Mutations of an antibody Fv against a USP8 dimerisation domain-containing protein

The target was a USP8 dimerisation domain-containing protein from Amniota, possibly a single domain of it: MPAVASVPKELYLCTSLKDLNKKTEIKAEKTSTKNYVQSALKIFKAAEECRLDRDEEKAYVLYMKYVTVYNLIKKRPDFKQQQDYFHSILGPTNIKKAIEEAERLSESLKLRYV

The starting Fv had a heavy chain (HC) and a light chain (LC), each numbered sequentially: VH: QVQLVQSGAEVKKPGSSVKVSCKASGGTDSIVSFSWVRQAPGQGLEWMGRIILIISSPNYAQKFQGRVTITADESTSTAYMELSSLRSEDTAVYYCASLLIFPGPELKITQIWGQGTMVTVSS VL: DIQMTQSPSSLSASVGDRVTITCRASQGIYSALAWYQQKPGKAPKLLIYDASKLATGVPSRFSGSGSGTDFTFTISSLQPEDIATYYCQQKYGGIKTFGGGTKVEIK

Structure prediction before any mutation:
């Protein structure tokens, strides 16, 4: 068995967490609240796929996008009026998981970007 | 419910290219990525690459780097795999697949596959 | 890319037997490993992800264990419908790699 020290998922997307955070930005406001909620769910699912892959850079970006979109959505008047319905789509605990994973990944990435 | 439907079989000459499509239908909100896997006759599975739609940044197996291009159109939930500089060894069934993730108190995961596309490379 | 060594390449067992298949990764992959079943002429089917977690709708006779570099897939009591080729796949990072496969036959 050959001894190979290569890591299959090397850092490739950015050279610093500051630069990676630029990739998490989202422009507001060209679609309905319902469409935003559906997009947020897709973002969260993609983040989970990248987490299962142990792709820390992509997972971090996607969890941060989810948090950003969630905060934008919850400010909308129709979201507040239909919170139970929209949380049935997003899952009431997914925001907590997204925040926790983003925090864990930021600490891991800080060490890896040295 | 959610299905992946691939384009039809192709016969190609060495040195040419092939582009296979994979369209998701019947609940496309569940589809966030596409993977491509091939299998030569009588051989094992070979992973080629994956694209995550929202990022549009594919990953490729080293063997195919430089010859494969995976793209996707999120508006139509369709992925494409193009393999260039074809050789007889590229004769295989090409599959697309998507991991389906259902978040919740208990994470539920399954995977759906396209029907496969036979690509035959012969002179 | 991470190499996966899967063994055995084939096996024969009787209905009711416990079947064990192993995979070894060329480097540590934590628990980022999946197991697939493929029947002739069909697309593969995901059985196990993250080394030990059952995909939705998969019978409990299928199980997986291991972490790091050494992984085991077990069918606790082989059934006639389990005749297939089984593959491991490492999923560490964005690049995946299949093992060579294990053909399982009934005696």
């Amino acid at each position: 068995m050959p001894a190979v020290a290569s890591v299959p998922k090397e850092l490739y997307l950015c050279t610093s967490l500051k630069d990676l955070n630029k990739k998490t930005e989202i422009k507001a406001e060209k679609t309905s609240t319902k469409n935003y909620v559906q997009s947020a769910l897709k973002i969260f699912k993609a983040a989970e796929e990248c987490r299962l892959d142990r792709d820390e850079e992509k997972a971090y970006v996607l969890y941060m996008k989810y948090v950003t979109v969630y905060n934008l959505i919850k400010k909308r008047p129709d979201f507040k009026q239909q919170q139970d319905y929209f949380h049935s789509i997003l899952g009431p605990t997914n925001i907590k998981k997204a925040i926790e994973e983003a925090e864990r990944l930021s600490e891991s990435l800080k060490l890896r970007y040295v | 419910q959610v299905q992946l439907v691939q384009s039809g079989a192709e016969v190609k000459k060495p040195g040419s290219s092939v582009k296979v499509s994979c369209k998701a239908s019947g609940g496309t909100d569940s589809i966030v990525s596409f993977s491509w896997v091939r299998q030569a006759p009588g051989q094992g599975l070979e992973w080629m690459g994956r694209i995550i739609l929202i990022i549009s940044s594919p990953n490729y197996a080293q063997k195919f780097q430089g010859r494969v291009t995976i793209t996707a159109d999120e508006s139509t939930s369709t992925a494409y795999m193009e393999l260039s500089s074809l050789r007889s060894e590229d004769t295989a069934v090409y599959y697309c697949a998507s991991l389906l993730i259902f978040p919740g108190p208990e994470l539920k995961i399954t995977q759906i596959w396209g029907q496969g596309t036979m690509v035959t490379v012969s002179s | 890319d991470i190499q996966m060594t899967q063994s055995p390449s084939s096996l024969s067992a009787s209905v009711g037997d416990r079947v064990t298949i192993t995979c070894r990764a060329s480097q540590g992959i934590y628990s980022a490993l999946a197991w697939y079943q493929q029947k002739p002429g069909k697309a593969p089917k995901l059985l196990i992800y993250d080394a030990s977690k059952l995909a939705t709708g998969v019978p409990s006779r299928f199980s997986g264990s291991g972490s790091g570099t050494d992984f085991t897939f077990t069918i606790s009591s082989l059934q006639p419908e389990d005749i297939a080729t089984y593959y491991c796949q490492q999923k560490y990072g964005g690049i995946k790699t299949f093992g060579g496969g294990t053909k399982v036959e009934i005696k």

Every statement about binding was inferred from predicted structures, and nothing was measured.

Variant 1. LC aspartate 50, which formed a salt bridge from CDR-L2 to target Arg54, was mutated to lysine. The result was a large predicted loss. No reliable binding pose emerged, probably because the reversed charge replaced attraction to the arginine with repulsion.

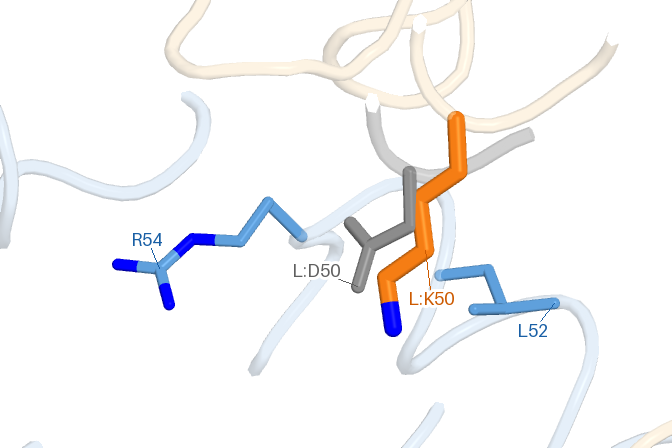
LC aspartate 50 to lysine, with the old side chain in gray, the new one in orange, and target Leu52 and Arg54 in blue. Throughout, dashed lines are the polar contacts of just the one model drawn; the discussion ignores those that don't recur across predictions.

Variant 2. HC proline 103 in CDR-H3, which rested against target Phe44 and Lys45, was mutated to serine. A large predicted loss followed, and the Fv could not be placed with confidence. Serine may have lacked both the nonpolar surface and the backbone restraint of the proline ring.

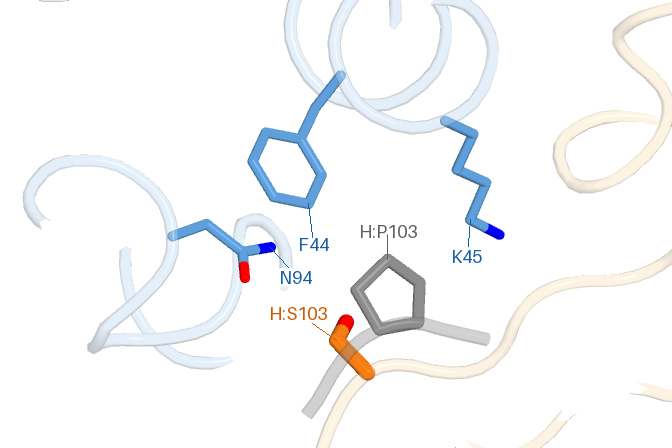
HC proline 103 to serine, with target Phe44, Lys45 and Asn94.

Variant 3. LC glycine 93 in CDR-L3 was mutated to valine. Its backbone had been hydrogen-bonded to that of target Asp53. The mutation brought a large predicted loss and left the complex uncertain. So close an approach between backbones probably allowed no room for a branched side chain.

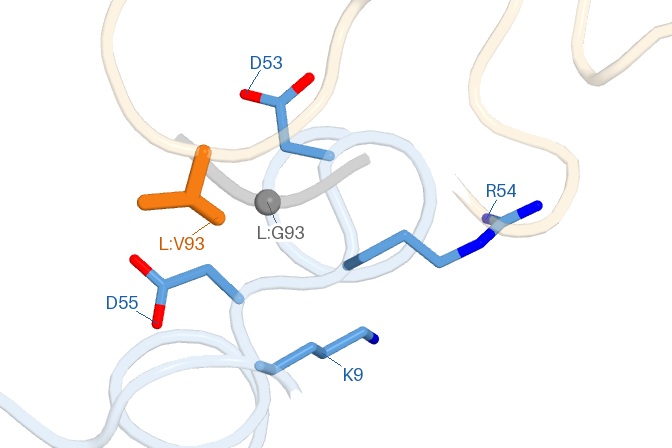
LC glycine 93 to valine, with target Lys9, Asp53, Arg54 and Asp55.

Variant 4. HC valine 32 in CDR-H1, which lay against Lys42, Lys45 and Ala46 on a target helix, was mutated to leucine. The predicted loss was large, with no dependable pose. Both residues are hydrophobic, suggesting that the longer leucine fitted poorly.

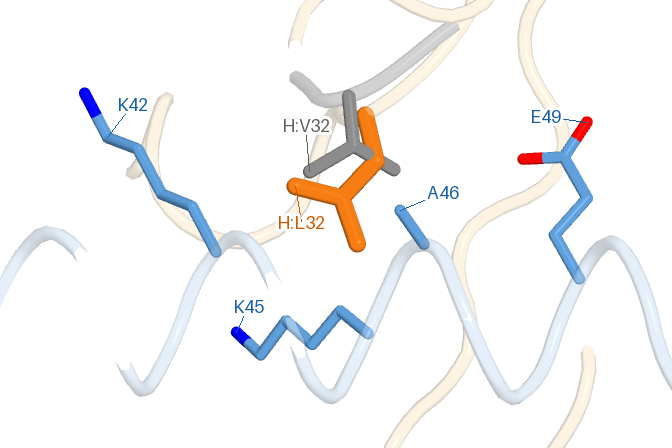
HC valine 32 to leucine, with target Lys42, Lys45, Ala46 and Glu49.

Variant 5. LC tyrosine 92 in CDR-L3, in contact with target Pro8 and Arg54, was mutated to tryptophan. This produced a large predicted loss, and new contacts could not be assigned. The larger ring may have been hard to accommodate between these two target loops.

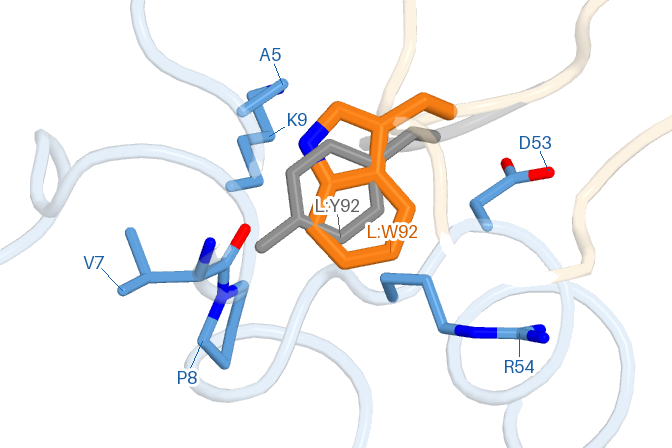
LC tyrosine 92 to tryptophan, with target Ala5, Val7, Pro8, Lys9, Asp53 and Arg54.

Variant 6. HC isoleucine 101 in CDR-H3, which leaned on target Glu48 and Glu49, was mutated to tyrosine. The variant showed a large predicted loss and no well-defined binding mode. A long aromatic side chain may have crowded the helix where the compact isoleucine had fitted.

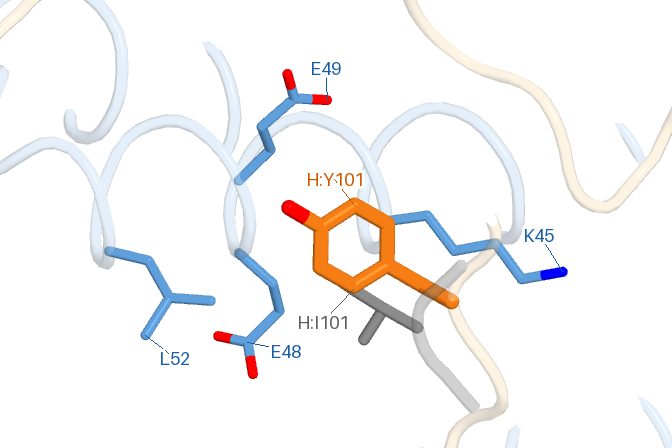
HC isoleucine 101 to tyrosine, with target Lys45, Glu48, Glu49 and Leu52.

Variant 7. HC arginine 50 in CDR-H2 was mutated to asparagine. The arginine had formed salt bridges with target Glu49 and Asp53 while lying near the like-charged target Lys58. The outcome was a predicted gain, and this variant replaced the starting design as the parent. HC Asn50 made no consistent target contact, but HC Ser57 gained a hydrogen bond to target Lys58, and HC Ile55 lost contact with target Leu62. Relief of repulsion or crowding may have outweighed the lost salt bridges.

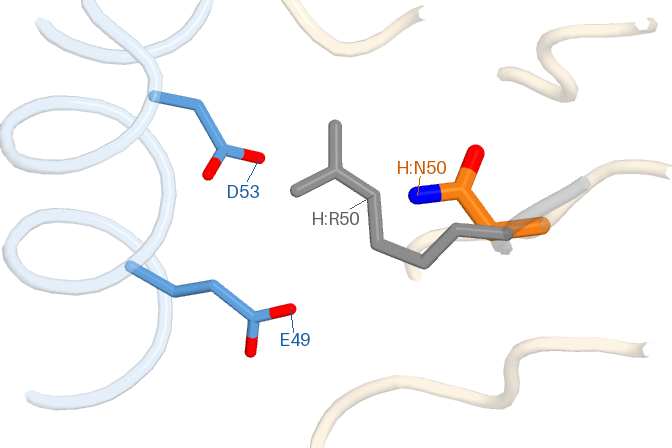
HC arginine 50 to asparagine, with target Glu49 and Asp53.

Variant 8. LC tyrosine 92 was mutated to tryptophan in the new parent, where it touched target Pro8, Lys9 and Arg54 and hydrogen-bonded to the Lys9 backbone. Again there was a large predicted loss without a reliable pose. Added bulk and removal of the hydroxyl were both plausible causes.

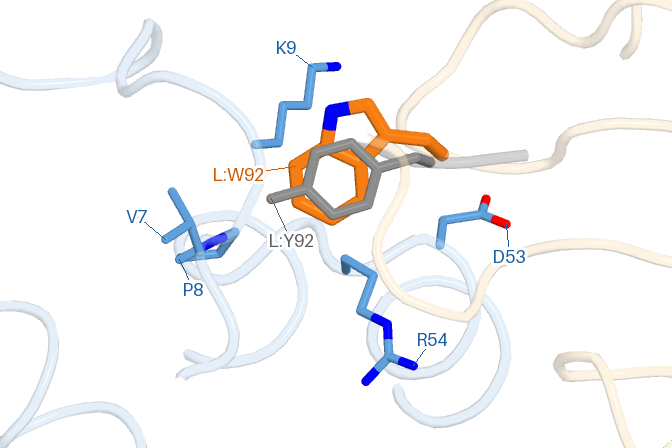
LC tyrosine 92 to tryptophan, with target Val7, Pro8, Lys9, Asp53 and Arg54.

Variant 9. LC tyrosine 30 in CDR-L1, which only grazed target Pro8 and Arg54, was mutated to leucine. A large predicted loss resulted, and the placement of the Fv became uncertain. The parent's slight contacts did not explain an effect of this size.

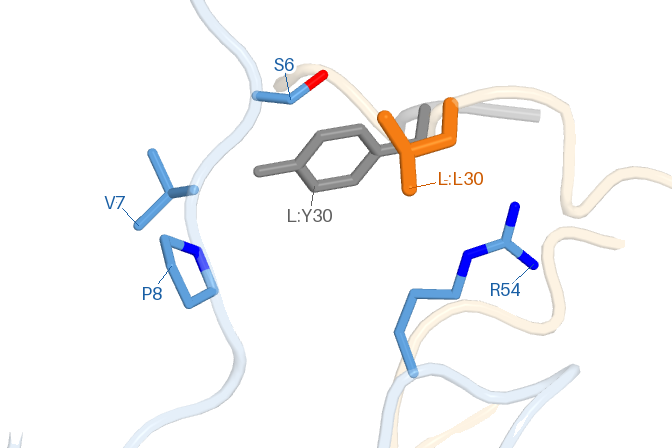
LC tyrosine 30 to leucine, overlaid on the parent's pose, with target Ser6, Val7, Pro8 and Arg54.

Variant 10. LC lysine 91 in CDR-L3, in marginal contact with target Asp53, was mutated to leucine. The predicted loss was large, and no trustworthy complex was obtained. A positive charge near the aspartate may have mattered more than the faint contact suggested.

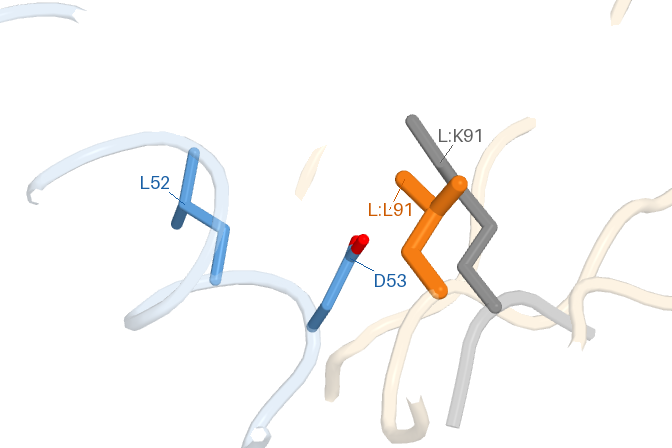
LC lysine 91 to leucine, overlaid on the parent's pose, with target Leu52 and Asp53.

Variant 11. HC isoleucine 101, still against target Glu48 and Glu49, was mutated to tyrosine, this time alongside HC Asn50. As before, a large predicted loss came with an unresolved pose, consistent with a local size limit that the HC position 50 mutation had not relieved.

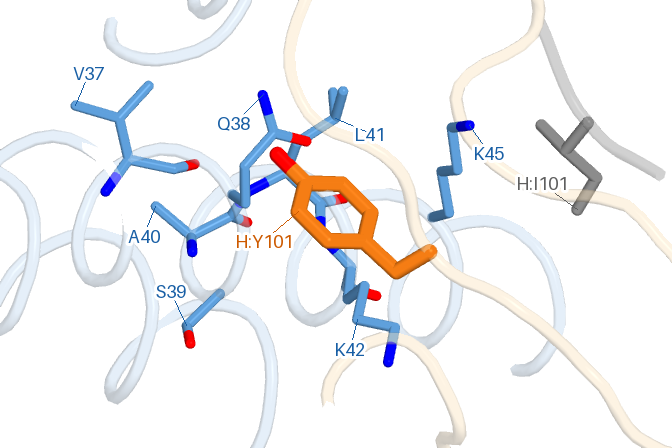
HC isoleucine 101 to tyrosine, overlaid on the parent's pose, with target Val37 through Lys42 and Lys45.

Variant 12. LC lysine 96 in CDR-L3, a salt-bridge partner of target Asp53, was mutated to tyrosine. This caused a large predicted loss, leaving no interface that could be read reliably. Tyrosine was perhaps too bulky to offer the aspartate a well-placed hydrogen bond.

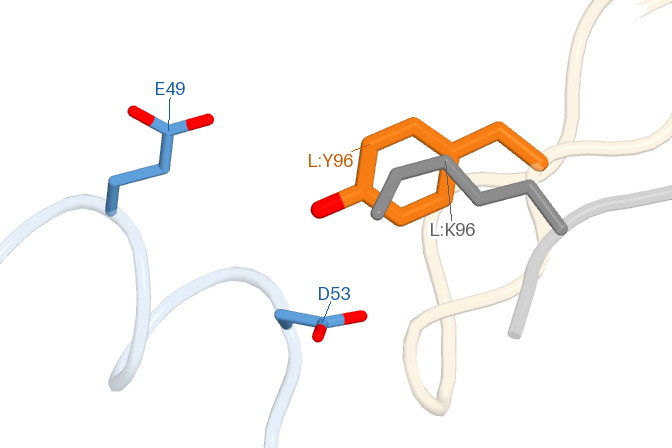
LC lysine 96 to tyrosine, with target Glu49 and Asp53.

Variant 13. LC lysine 96, with the same salt bridge to target Asp53, was mutated to histidine. A predicted gain made this variant the parent. LC His96 hydrogen-bonded to target Asp53, LC Lys91 now packed against that aspartate, and HC Ile55 regained contact with target Leu62. The compact imidazole probably preserved a polar partner for Asp53 while easing repulsion with LC Lys91.

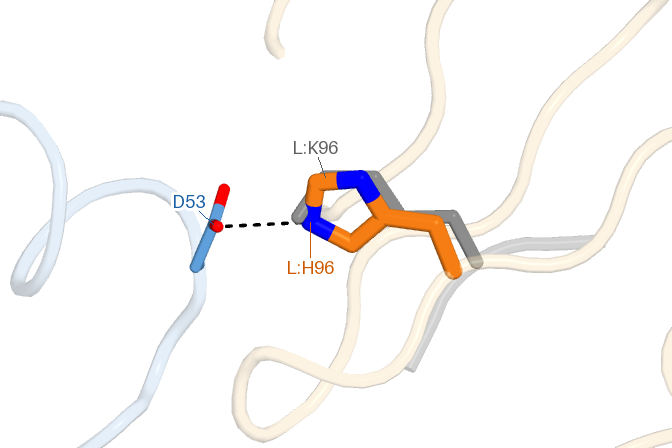
LC lysine 96 to histidine, with target Asp53.

Variant 14. LC serine 31 in CDR-L1, hydrogen-bonded to target Arg54, was mutated to threonine. Predicted binding was essentially unchanged, and the parent was kept. Threonine retained the hydrogen bond, and its extra methyl group apparently added little.

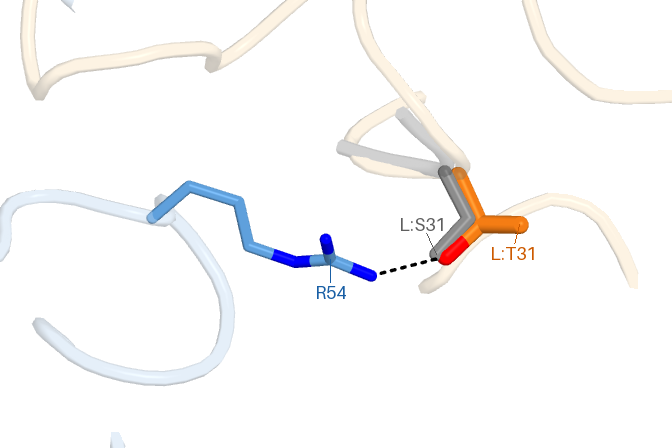
LC serine 31 to threonine, with target Arg54.

Variant 15. LC glycine 93, whose backbone now hydrogen-bonded to target Lys9 as well as to the target Asp53 backbone, was mutated to tyrosine. The variant suffered a large predicted loss and had no credible pose. As with valine, the side chain probably blocked close approach or disfavored a loop conformation accessible to glycine.

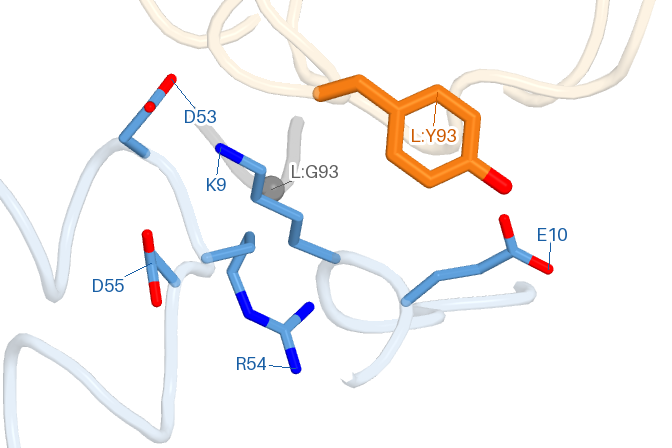
LC glycine 93 to tyrosine, with target Lys9, Glu10, Asp53, Arg54 and Asp55.

Variant 16. HC asparagine 59 in CDR-H2, hydrogen-bonded to target Lys58, was mutated to leucine. Neither a clear gain nor a loss was predicted, so the parent was retained. Leucine packed against target Tyr12 instead, and LC Gly93 lost its hydrogen bond to target Lys9. The new nonpolar contact may have roughly offset the lost polar ones.

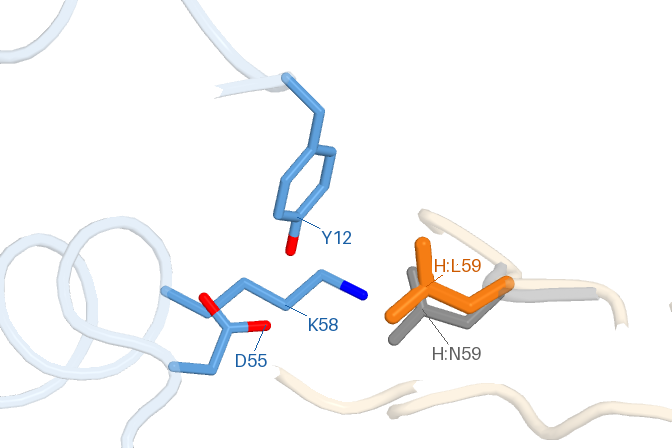
HC asparagine 59 to leucine, with target Tyr12, Asp55 and Lys58.

The best design was variant 13, which combined HC arginine 50 to asparagine with LC lysine 96 to histidine. It had a confidently modelled interface and a large predicted gain over the start: VH: QVQLVQSGAEVKKPGSSVKVSCKASGGTDSIVSFSWVRQAPGQGLEWMGNIILIISSPNYAQKFQGRVTITADESTSTAYMELSSLRSEDTAVYYCASLLIFPGPELKITQIWGQGTMVTVSS VL: DIQMTQSPSSLSASVGDRVTITCRASQGIYSALAWYQQKPGKAPKLLIYDASKLATGVPSRFSGSGSGTDFTFTISSLQPEDIATYYCQQKYGGIHTFGGGTKVEIK

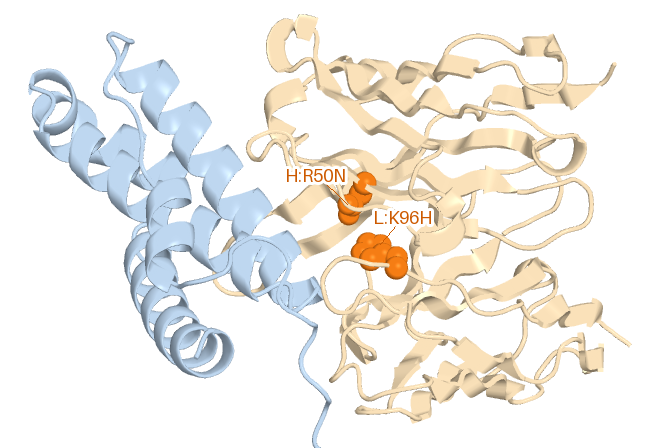
The final complex, with the target in pale blue, the Fv in pale orange, and the side chains that differed from the start as orange spheres.

Overall, the predictions favored closely matched polar partners around target Asp53 and Arg54. In the best design, Asp53 received a salt bridge from LC Lys91, a hydrogen bond from LC His96 and a backbone hydrogen bond from LC Gly93. More positive charge was not always better, since asparagine at HC 50 and histidine at LC 96 were preferred to the original salt-bridging residues. Target Arg54 was met by an acid at LC 50, a small hydroxyl side chain at LC 31, and tyrosines at LC 30 and 92 that also reached the target's N-terminal loop.

Along the target helix from Lys42 to Glu49, the predictions favored the compact nonpolar side chains of HC Val32, Ile101 and Pro103. HC Asp29, Ser33, Ile54 and Leu99 also contacted this helix but were not varied. Elsewhere, HC 59 accepted either asparagine or leucine. The changes to avoid, by these predictions, were added bulk at HC 32 and 101 or LC 92 and 93, tyrosine at LC 96, charge reversal at LC 50, serine at HC 103, and leucine at LC 30 or 91, even though the contacts at those last two positions had looked slight.